The target is a LuxR family transcriptional regulator from Plesiomonas shigelloides.

Target sequence: MILQDLRDLLQKHGRMTRKDLARQLNSSEDGVDAMLQVWMRKGRVSKDEQKVCGGSCCGAAQEVYYRWLDAQGIALVVRH

Starting nanobody, numbered sequentially along the chain: QWQLVESGGGLVQAGGSLRLSCTASGFTFSLFVMGWYRQTAGNEREWVAFILIDGLIAYADSVKGRFTISRDNAKNTVYLQMNSLKPEDTAVYYCAAIDPDSYASPDGLEYYWGQGTPVTVSS

Structure prediction before any mutation:
């Protein structure tokens, strides 16, 4: 089931790019966005948009990431 | 009691078209994600298309550009217009309804399935 496959991938990797999700599921990036709205509505997925150019170098490319929210919808913050 | 009833399947020659319909009852149709899956013998059900409650649409790559999903909330019906059909589209097509607000499992989804409508595309 495609929606459960999306869940399983995000649970396994914690966070994935939209491009990688689309490639692994043979779907478009727009399709991944639409389908993950189901999980986002349930509070189980968050979407993050990041620029890939840092510091003094700017030709900004936008990366879209999706992350699975563990512990009943709370993102796990890594502590050291 | 909820019910999903598919119709519109049949035998068609390659290059032809079919329109599948799925009529729902027993739940508030406008609040459900509607979709289509298909299954060939010996394989798992393959996702084909979804249409969300806000009208956003997703297609599997294998059908994009050939199939169109739509819904009519006034008639409690979801449609799949299948154009430019190929022999590899031969399958039993299943209507699916998904409650996006279900609390049955926090990591799961509740799927409601129709009985399926067979589609055969001959070469």
């Amino acid at each position: 089931m495609i929606l459960q496959d999306l869940r399983d991938l995000l649970q396994k990797h914690g966070r994935m790019t939209r491009k990688d999700l689309a490639r692994q599921l043979n779907s478009s990036e727009d399709g991944v966005d639409a389908m993950l709205q189901v999980w986002m509505r349930k509070g189980r997925v968050s979407k993050d948009e990041q620029k890939v150019c840092g510091g003094s170098c700017c030709g900004a490319a936008q990366e879209v990431y999706y992350r699975w929210l563990d512990a009943q919808g709370i993102a796990l913050v890594v502590r050291h | 009691q909820w019910q999903l009833v598919e119709s519109g399947g049949g035998l068609v020659q390659a290059g032809g078209s079919l329109r599948l319909s799925c009529t729902a009852s027993g739940f508030t149709f406008s609040l459900f994600v509607m979709g289509w899956y298909r299954q060939t013998a010996g394989n798992e059900r393959e996702w084909v298309a979804f249409i969300l409650i806000d009208g956003l649409i997703a297609y599997a790559d294998s059908v994009k550009g050939r199939f169109t999903i739509s819904r009519d909330n006034a008639k409690n019906t979801v449609y799949l217009q299948m154009n430019s059909l190929k022999p590899e589209d031969t399958a039993v097509y299943y209507c699916a309804a998904i409650d996006p607000d279900s609390y049955a499992s926090p990591d799961g989804l509740e799927y409601y399935w129709g009985q399926g409508t067979p589609v055969t595309v001959s070469s």

Every structure here is computed rather than measured, as is every gain, loss or tie.

## Round 1: Position 59

The starting nanobody is the first template, and it receives leucine in place of Tyr59, a CDR2 residue that grazes the target's Ser27. The variant ranks about level and is not kept. Leucine only brushes the target's Ser27 and Ser28, although binder Asp61 gains a hydrogen bond to the latter's backbone. The aromatic ring seems to contribute little.

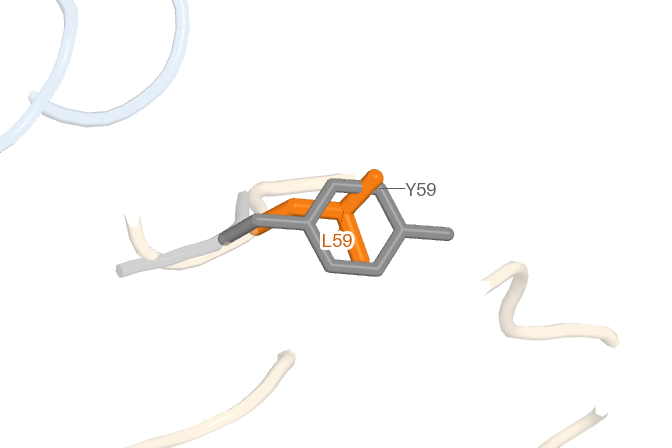
Leucine in place of Tyr59, with the old side chain gray and the new one orange; target residues, blue in close-ups, are too distant to appear here. Throughout, dashed lines are the polar contacts of just the one model drawn; some don't hold up in repeat predictions, and the text doesn't count them.

## Round 2: Position 54

Next comes asparagine in place of Asp54, a CDR2 residue with no lasting target contact. The score is essentially unchanged, and the template stays. Asn54 forms a hydrogen bond to the target's Gln37, apparently too little to matter alone.

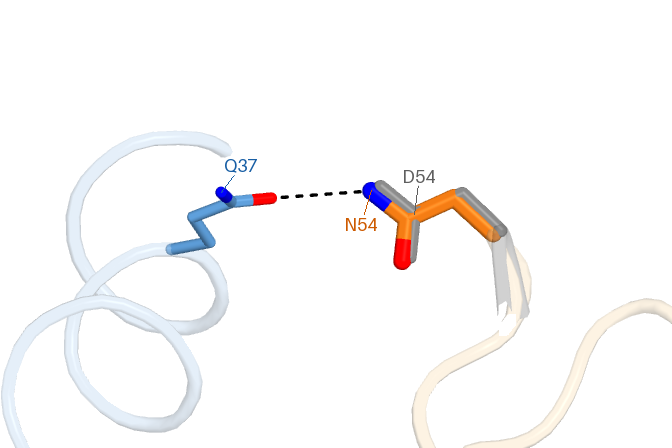
Asparagine in place of Asp54, beside the target's Gln37.

## Round 3: Position 107

In CDR3, tyrosine goes in place of Asp107, which makes a salt bridge with the target's Arg44 and a backbone hydrogen bond to its Arg7. The mutation is predicted to diminish binding and is dropped. The variant cannot be placed reliably on the target. A small acid probably suits the space near two arginines better than a bulky, neutral ring.

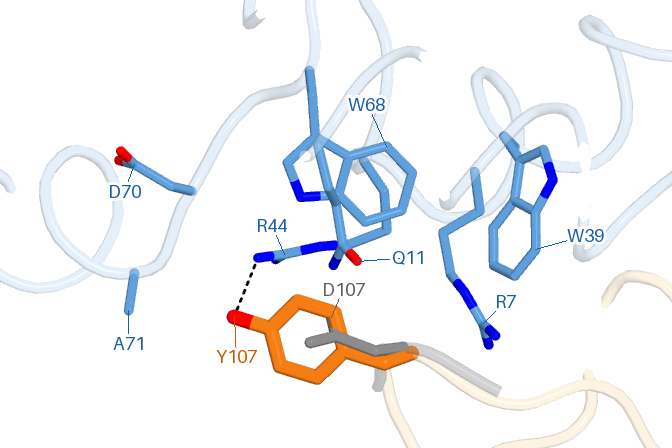
Tyrosine in place of Asp107, among target residues including Arg7, Trp39 and Arg44.

## Round 4: Positions 50 and 58

CDR2 takes tyrosine in place of Phe50 and valine in place of Ala58. The phenylalanine rests against the target's Ile2, Leu3 and Met35, and the alanine against its Gly31 and Met35. The pair ranks lower and is set aside. Its binding geometry is uncertain: valine may crowd the target's helix, but either mutation could be responsible.

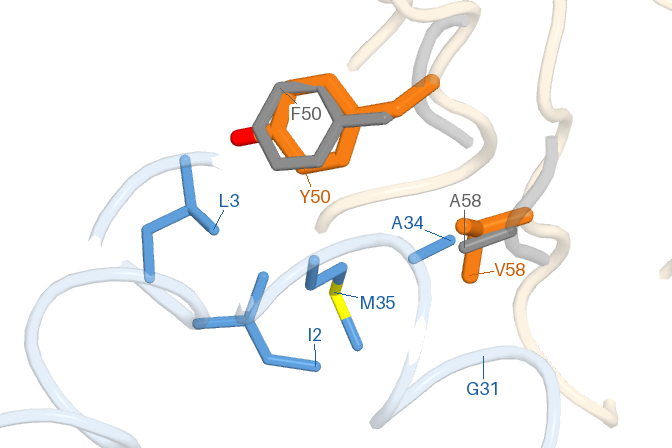
Tyrosine in place of Phe50 and valine in place of Ala58, near the target's Ile2, Leu3, Gly31 and Met35.

## Round 5: Positions 54, 56 and 106

This round combines asparagine in place of Asp54, alanine in place of Leu56 and arginine in place of Pro106. The aspartate has no stable partner, the leucine skims the target's Ala34 and Gln37, and the proline skims its Trp39, Lys42 and Arg44. The combination ranks higher and becomes the template.

Asn54 again bonds to target Gln37, Ala56 stays peripheral, and binder Tyr59 gains a backbone hydrogen bond to target Ser27. Arg106 lies against the target's Arg44 and Ala71, hydrogen bonding to the latter's backbone. Its reach may outweigh the repulsion between neighbouring arginines, though the credit cannot be divided here.

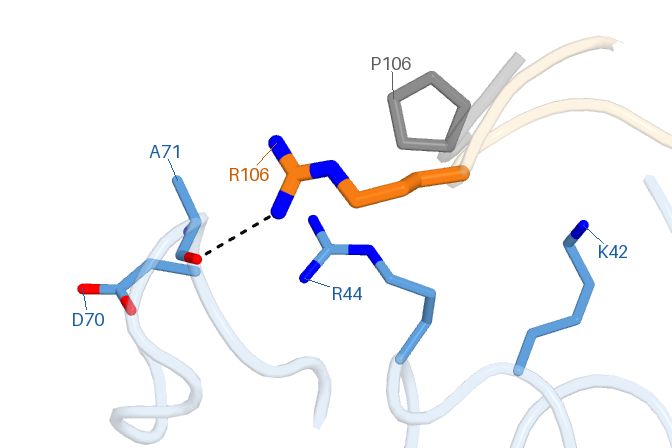
Arginine in place of Pro106, with the target's Lys42, Arg44, Asp70 and Ala71.

## Round 6: Positions 52, 57 and 100

The mutations are tyrosine in place of Leu52 and glutamate in place of both Ile57 and Pro100. The leucine sits against the target's Ala34 and Gln37, the isoleucine grazes its Asp30, Gly31 and Ala34, and the proline leans on its Arg41. The variant is far inferior by the score, so the template holds. No dependable complex emerges. Crowding at 52, repulsion from target Asp30 and a loosened CDR3 are all plausible.

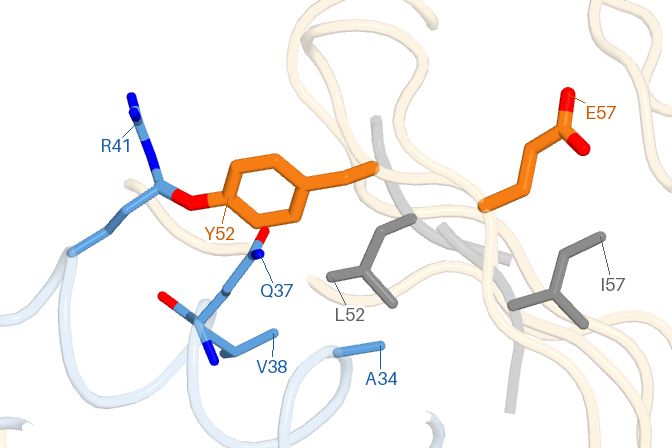
Tyrosine in place of Leu52 and glutamate in place of Ile57, with the target's Ala34, Gln37, Val38 and Arg41.

## Round 7: Positions 98, 101 and 109

CDR3 receives leucine in place of Ile98, glycine in place of Asp101 and arginine in place of Leu109. The isoleucine just reaches the target's Leu3, the aspartate forms a salt bridge with its Arg41, and Leu109 nestles among its Leu3, Trp39 and Lys42. These changes are predicted to diminish binding sharply and are discarded. The new contacts are uncertain, but losing a salt bridge and pushing a charge into a largely nonpolar patch could both be costly.

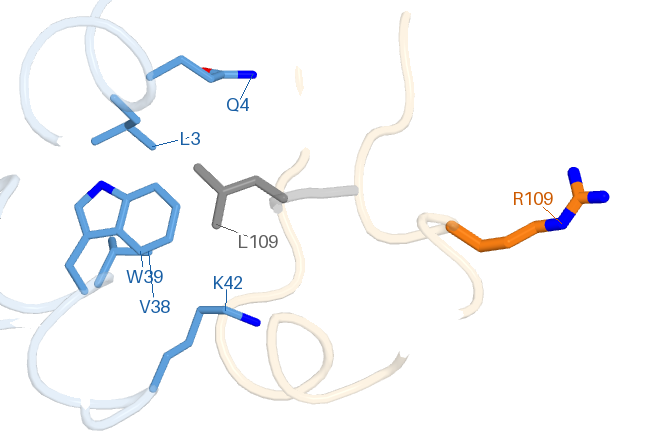
Arginine in place of Leu109, overlaid on the template's pose near the target's Leu3, Val38, Trp39 and Lys42.

## Round 8: Positions 102, 106 and 108

Here the binder has proline in place of Ser102, proline in place of Arg106 and serine in place of Gly108. Ser102 brushes target Lys42, the glycine's backbone bonds to that lysine, and the arginine engages target Arg44 and Ala71. The result ranks lower and is not kept.

Pro102 and Ser108 preserve the old contacts, while Pro106 keeps target Arg44 but loses Ala71. Binder Ile98 settles against target Leu3, yet binder Tyr59 and Asp61 lose hydrogen bonds at target Asn26 and Ser27. Together, the losses may explain the drop.

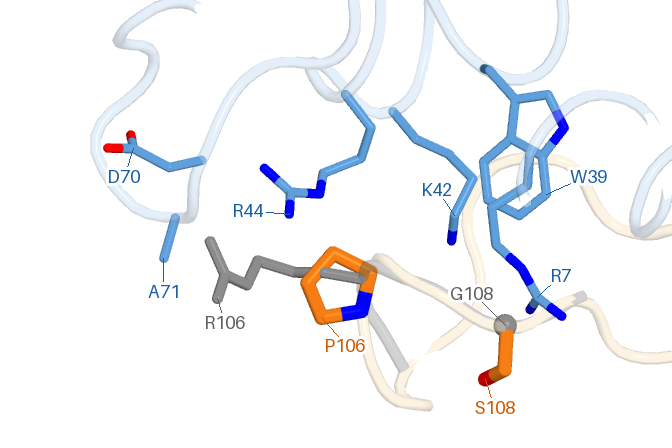
Proline in place of Arg106 and serine in place of Gly108, near the target's Lys42, Arg44 and Ala71.

## Round 9: Positions 59 and 106

Leucine in place of Tyr59 now joins asparagine in place of Arg106. The tyrosine's backbone bonds to target Ser27, and the arginine contacts target Arg44 and Ala71. By the score, the pair is inferior, and the template stands. Asn106 reaches only target Arg44, and Leu59 lacks the backbone bond. Binder Lys64 also loses a hydrogen bond to target Ser28, and binder Asp101 its packing against target Arg41. Leucine was neutral on the earlier template, so suspicion leans toward losing arginine.

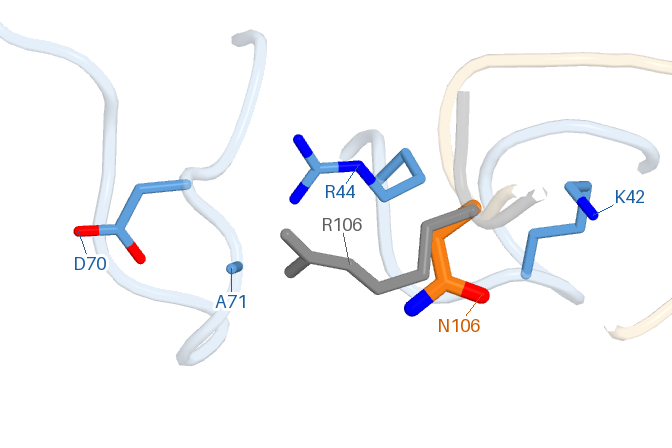
Asparagine in place of Arg106, with the target's Lys42, Arg44, Asp70 and Ala71.

## Round 10: Positions 59, 105 and 107

This variant carries alanine in place of Tyr59, tyrosine in place of Ser105 and glutamate in place of Asp107. The old residues make backbone hydrogen bonds to the target's Ser27, Lys42 and Arg7 respectively, and the aspartate pairs with its Arg44. The trio ranks lower and is dropped. With no trustworthy structure, the cause is unclear, but keeping the charge at 107 does not protect this combination.

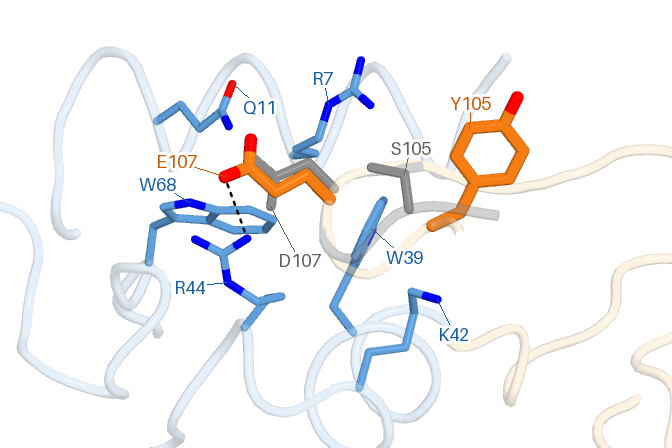
Glutamate in place of Asp107 and tyrosine in place of Ser105, near the target's Arg7, Lys42 and Arg44.

## Round 11: Positions 101, 106 and 111

CDR3 gets phenylalanine in place of Asp101, lysine in place of Arg106 and arginine in place of Tyr111. The aspartate pairs with target Arg41, and Arg106 meets target Arg44 and Ala71. The tyrosine covers target Met1 and Gln4, hydrogen bonding to the latter. Predicted binding diminishes greatly, and nothing is kept. The complex is poorly defined; losing the salt bridge or the aromatic packing could be to blame.

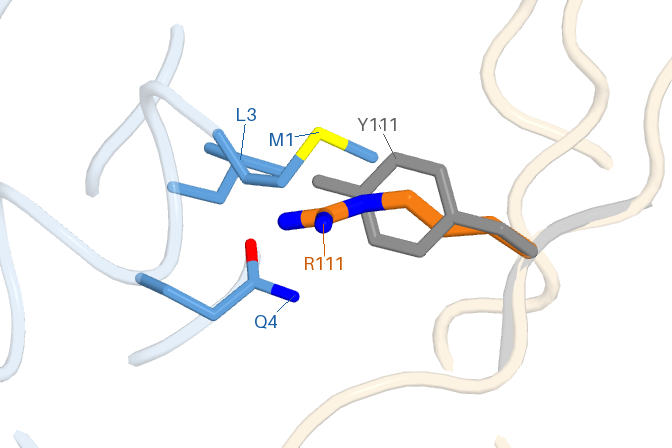
Arginine in place of Tyr111, overlaid on the template's pose beside the target's Met1, Leu3 and Gln4.

## Round 12: Position 58

The sole mutation is leucine in place of Ala58, whose methyl group faces the target's Gly31 and Met35. It ranks far lower and is rejected. No convincing arrangement is found. Glycine lets a helix approach its partner closely, so there is probably room only for a small side chain, which also fits the valine result in round 4.

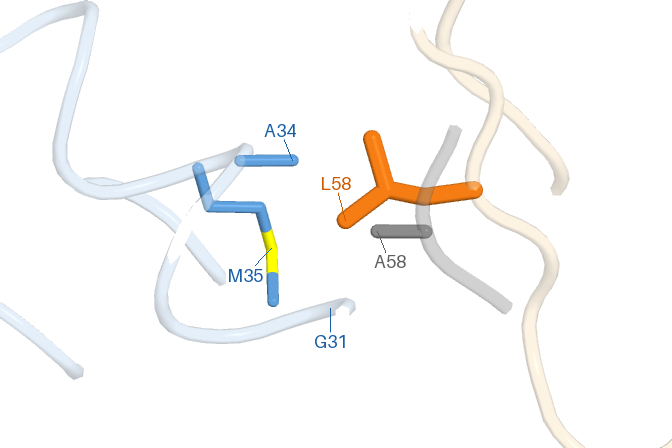
Leucine in place of Ala58, with the target's Gly31, Ala34 and Met35.

## Round 13: Position 32

In CDR1, leucine goes in place of Phe32, which has no persistent contact with the target. The mutation is predicted to boost binding and joins the template. Leu32 makes no steady contact either, although the binder's framework Tyr37 gains a hydrogen bond to the backbone of target Ile2. Direct contacts at 32 cannot explain the gain, so the effect may be indirect.

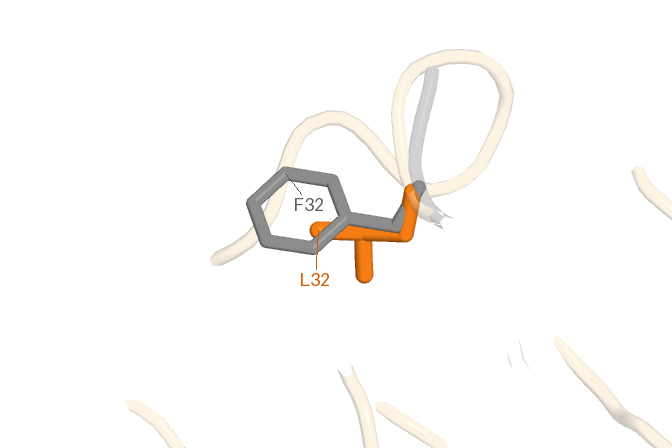
Leucine in place of Phe32, with no target residue near enough to show.

## Round 14: Positions 52, 54 and 111

This round puts tryptophan in place of Leu52, histidine in place of Asn54 and isoleucine in place of Tyr111. The leucine touches target Ala34 and Gln37, the asparagine bonds to that glutamine, and the tyrosine holds target Met1 and Gln4. By the score the variant is far inferior, and it is abandoned. Its placement is unreliable. Tryptophan may be too large, echoing tyrosine in round 6, and isoleucine cannot supply the side-chain hydrogen bond at 111.

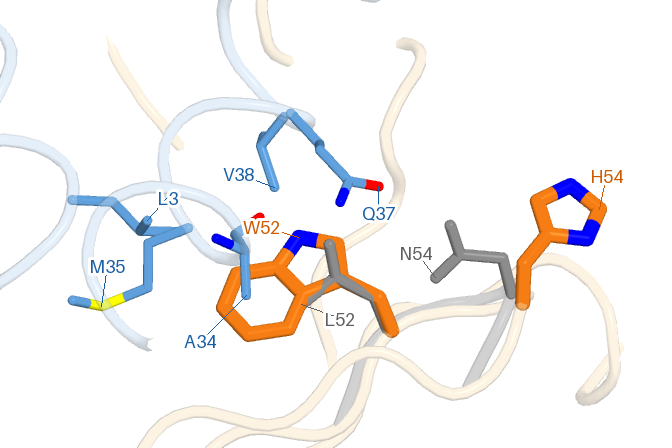
Tryptophan in place of Leu52 and histidine in place of Asn54, overlaid on the template's pose near the target's Ala34, Gln37 and Val38.

## Round 15: Position 56

Isoleucine goes in place of Ala56, which now rests on the target's Ala34. The design ranks far lower, so alanine stays. Ile56 keeps that contact, but binder Ala58 parts from target Met35, and binder Trp47 and Tyr59 lose their interactions with target Ser27. The branched side chain may wedge this face away from the target.

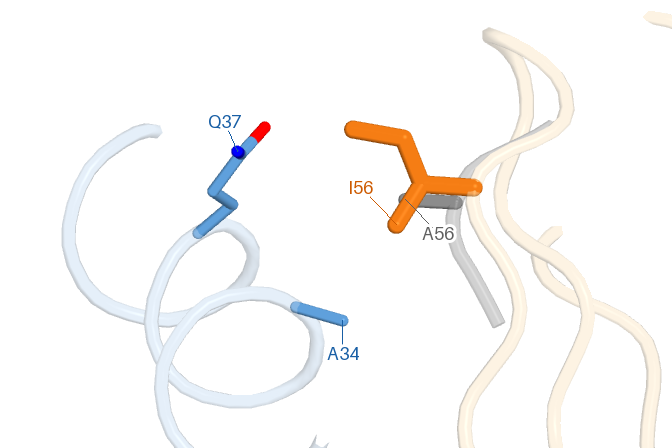
Isoleucine in place of Ala56, beside the target's Ala34 and Gln37.

## Round 16: Positions 57, 106 and 108

The binder takes threonine in place of Ile57, proline in place of Arg106 and serine in place of Gly108. The isoleucine skims target Asp30, Gly31 and Ala34, the arginine lies along target Arg44, and the glycine's backbone bonds to target Lys42. The set is predicted to diminish binding and is not adopted. All three replacements make only glancing contacts, and binder Ser105 also loses its bond to target Lys42. A looser CDR3 grip is a likely cause.

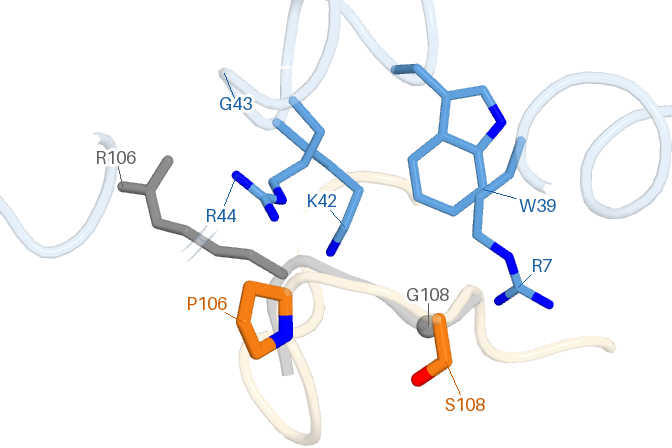
Proline in place of Arg106 and serine in place of Gly108, near the target's Trp39, Lys42 and Arg44.

## Round 17: Positions 50 and 52

Tyrosine in place of Phe50 is paired with isoleucine in place of Leu52. The phenylalanine covers target Ile2, Leu3 and Met35, and the leucine meets target Ala34 and Gln37. Superior by the score, this design becomes the template.

Tyr50 keeps the ring's partners, Ile52 retains target Ala34, and binder Ile53 now presses against target Arg41. A subtle repacking of CDR2 may be responsible, though neither mutation is tested alone. The result also points toward valine as the trouble in round 4.

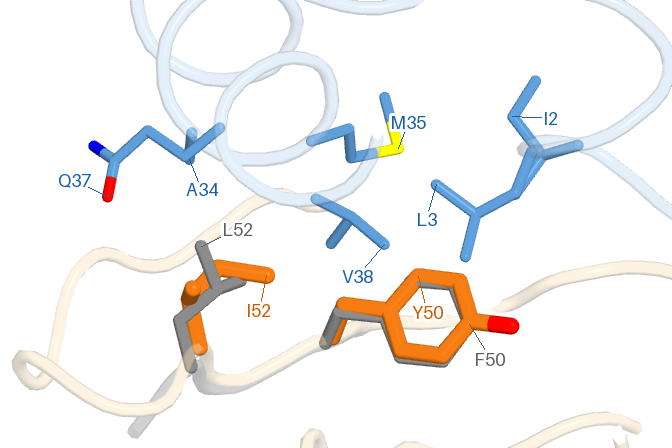
Tyrosine in place of Phe50 and isoleucine in place of Leu52, near the target's Ile2, Leu3, Ala34 and Met35.

## Round 18: Positions 57 and 108

Threonine goes in place of Ile57, which grazes target Asp30, Gly31 and Ala34, and serine in place of Gly108, whose backbone bonds to target Lys42. The ranking hardly moves, and the template is retained. Thr57 makes the same light contacts, Ser108 loses the bond, and binder Leu109 gains contact with target Val38. Although the templates differ, this suggests that proline at 106 drove the decline in round 16.

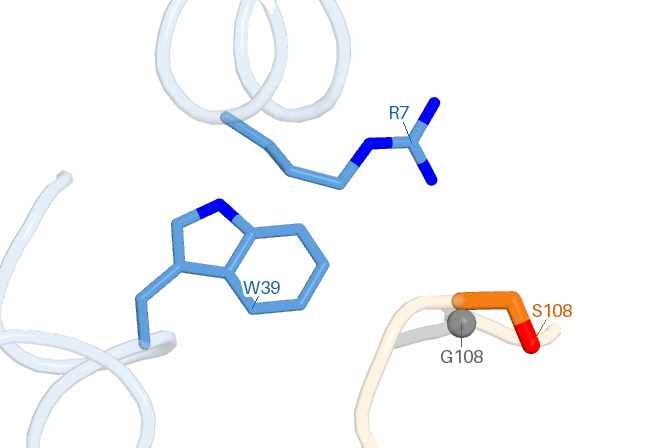
Serine in place of Gly108, with the target's Arg7 and Trp39.

## What this target wants

The best design comes from round 17 and carries Leu32, Tyr50, Ile52, Asn54, Ala56 and Arg106. It ranks far higher than the start, and its interface is predicted with moderate confidence.

Final sequence: QWQLVESGGGLVQAGGSLRLSCTASGFTFSLLVMGWYRQTAGNEREWVAYIIINGAIAYADSVKGRFTISRDNAKNTVYLQMNSLKPEDTAVYYCAAIDPDSYASRDGLEYYWGQGTPVTVSS

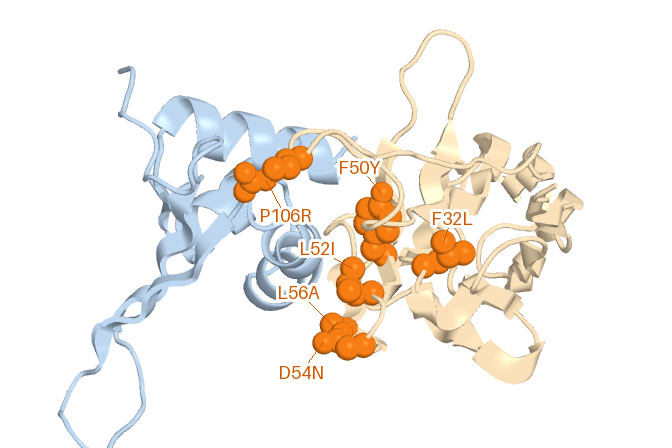
The final complex, with the target pale blue, the binder pale orange and side chains that differ from the start as orange spheres.

The predictions favor a nonpolar cover for the target's N-terminus and nearby helix. The binder's Tyr37, Tyr111 and Trp113 meet target Met1, its Trp47 and Tyr50 share target Ile2 and Met35, and its Leu109 sits against target Leu3 and Trp39. Facing target Gly31 and Ala34, the preference is for alanine at binder positions 56 and 58, with a medium aliphatic residue at 52.

Along the target's basic edge, the favored binder keeps Asp101 and Asp107 for salt bridges to target Arg41 and Arg44, and offers CDR3 backbone to target Lys42. Arginine appears preferable at 106 despite the like charge nearby. Away from the interface, leucine is favored over phenylalanine at 32.

The clearest things to avoid, each tested alone, are isoleucine at 56, leucine at 58 and tyrosine at 107. The predictions also argue against aromatic rings at 52, a charge at 109, and replacing Asp101 or Tyr111, though that evidence comes only from combined mutations.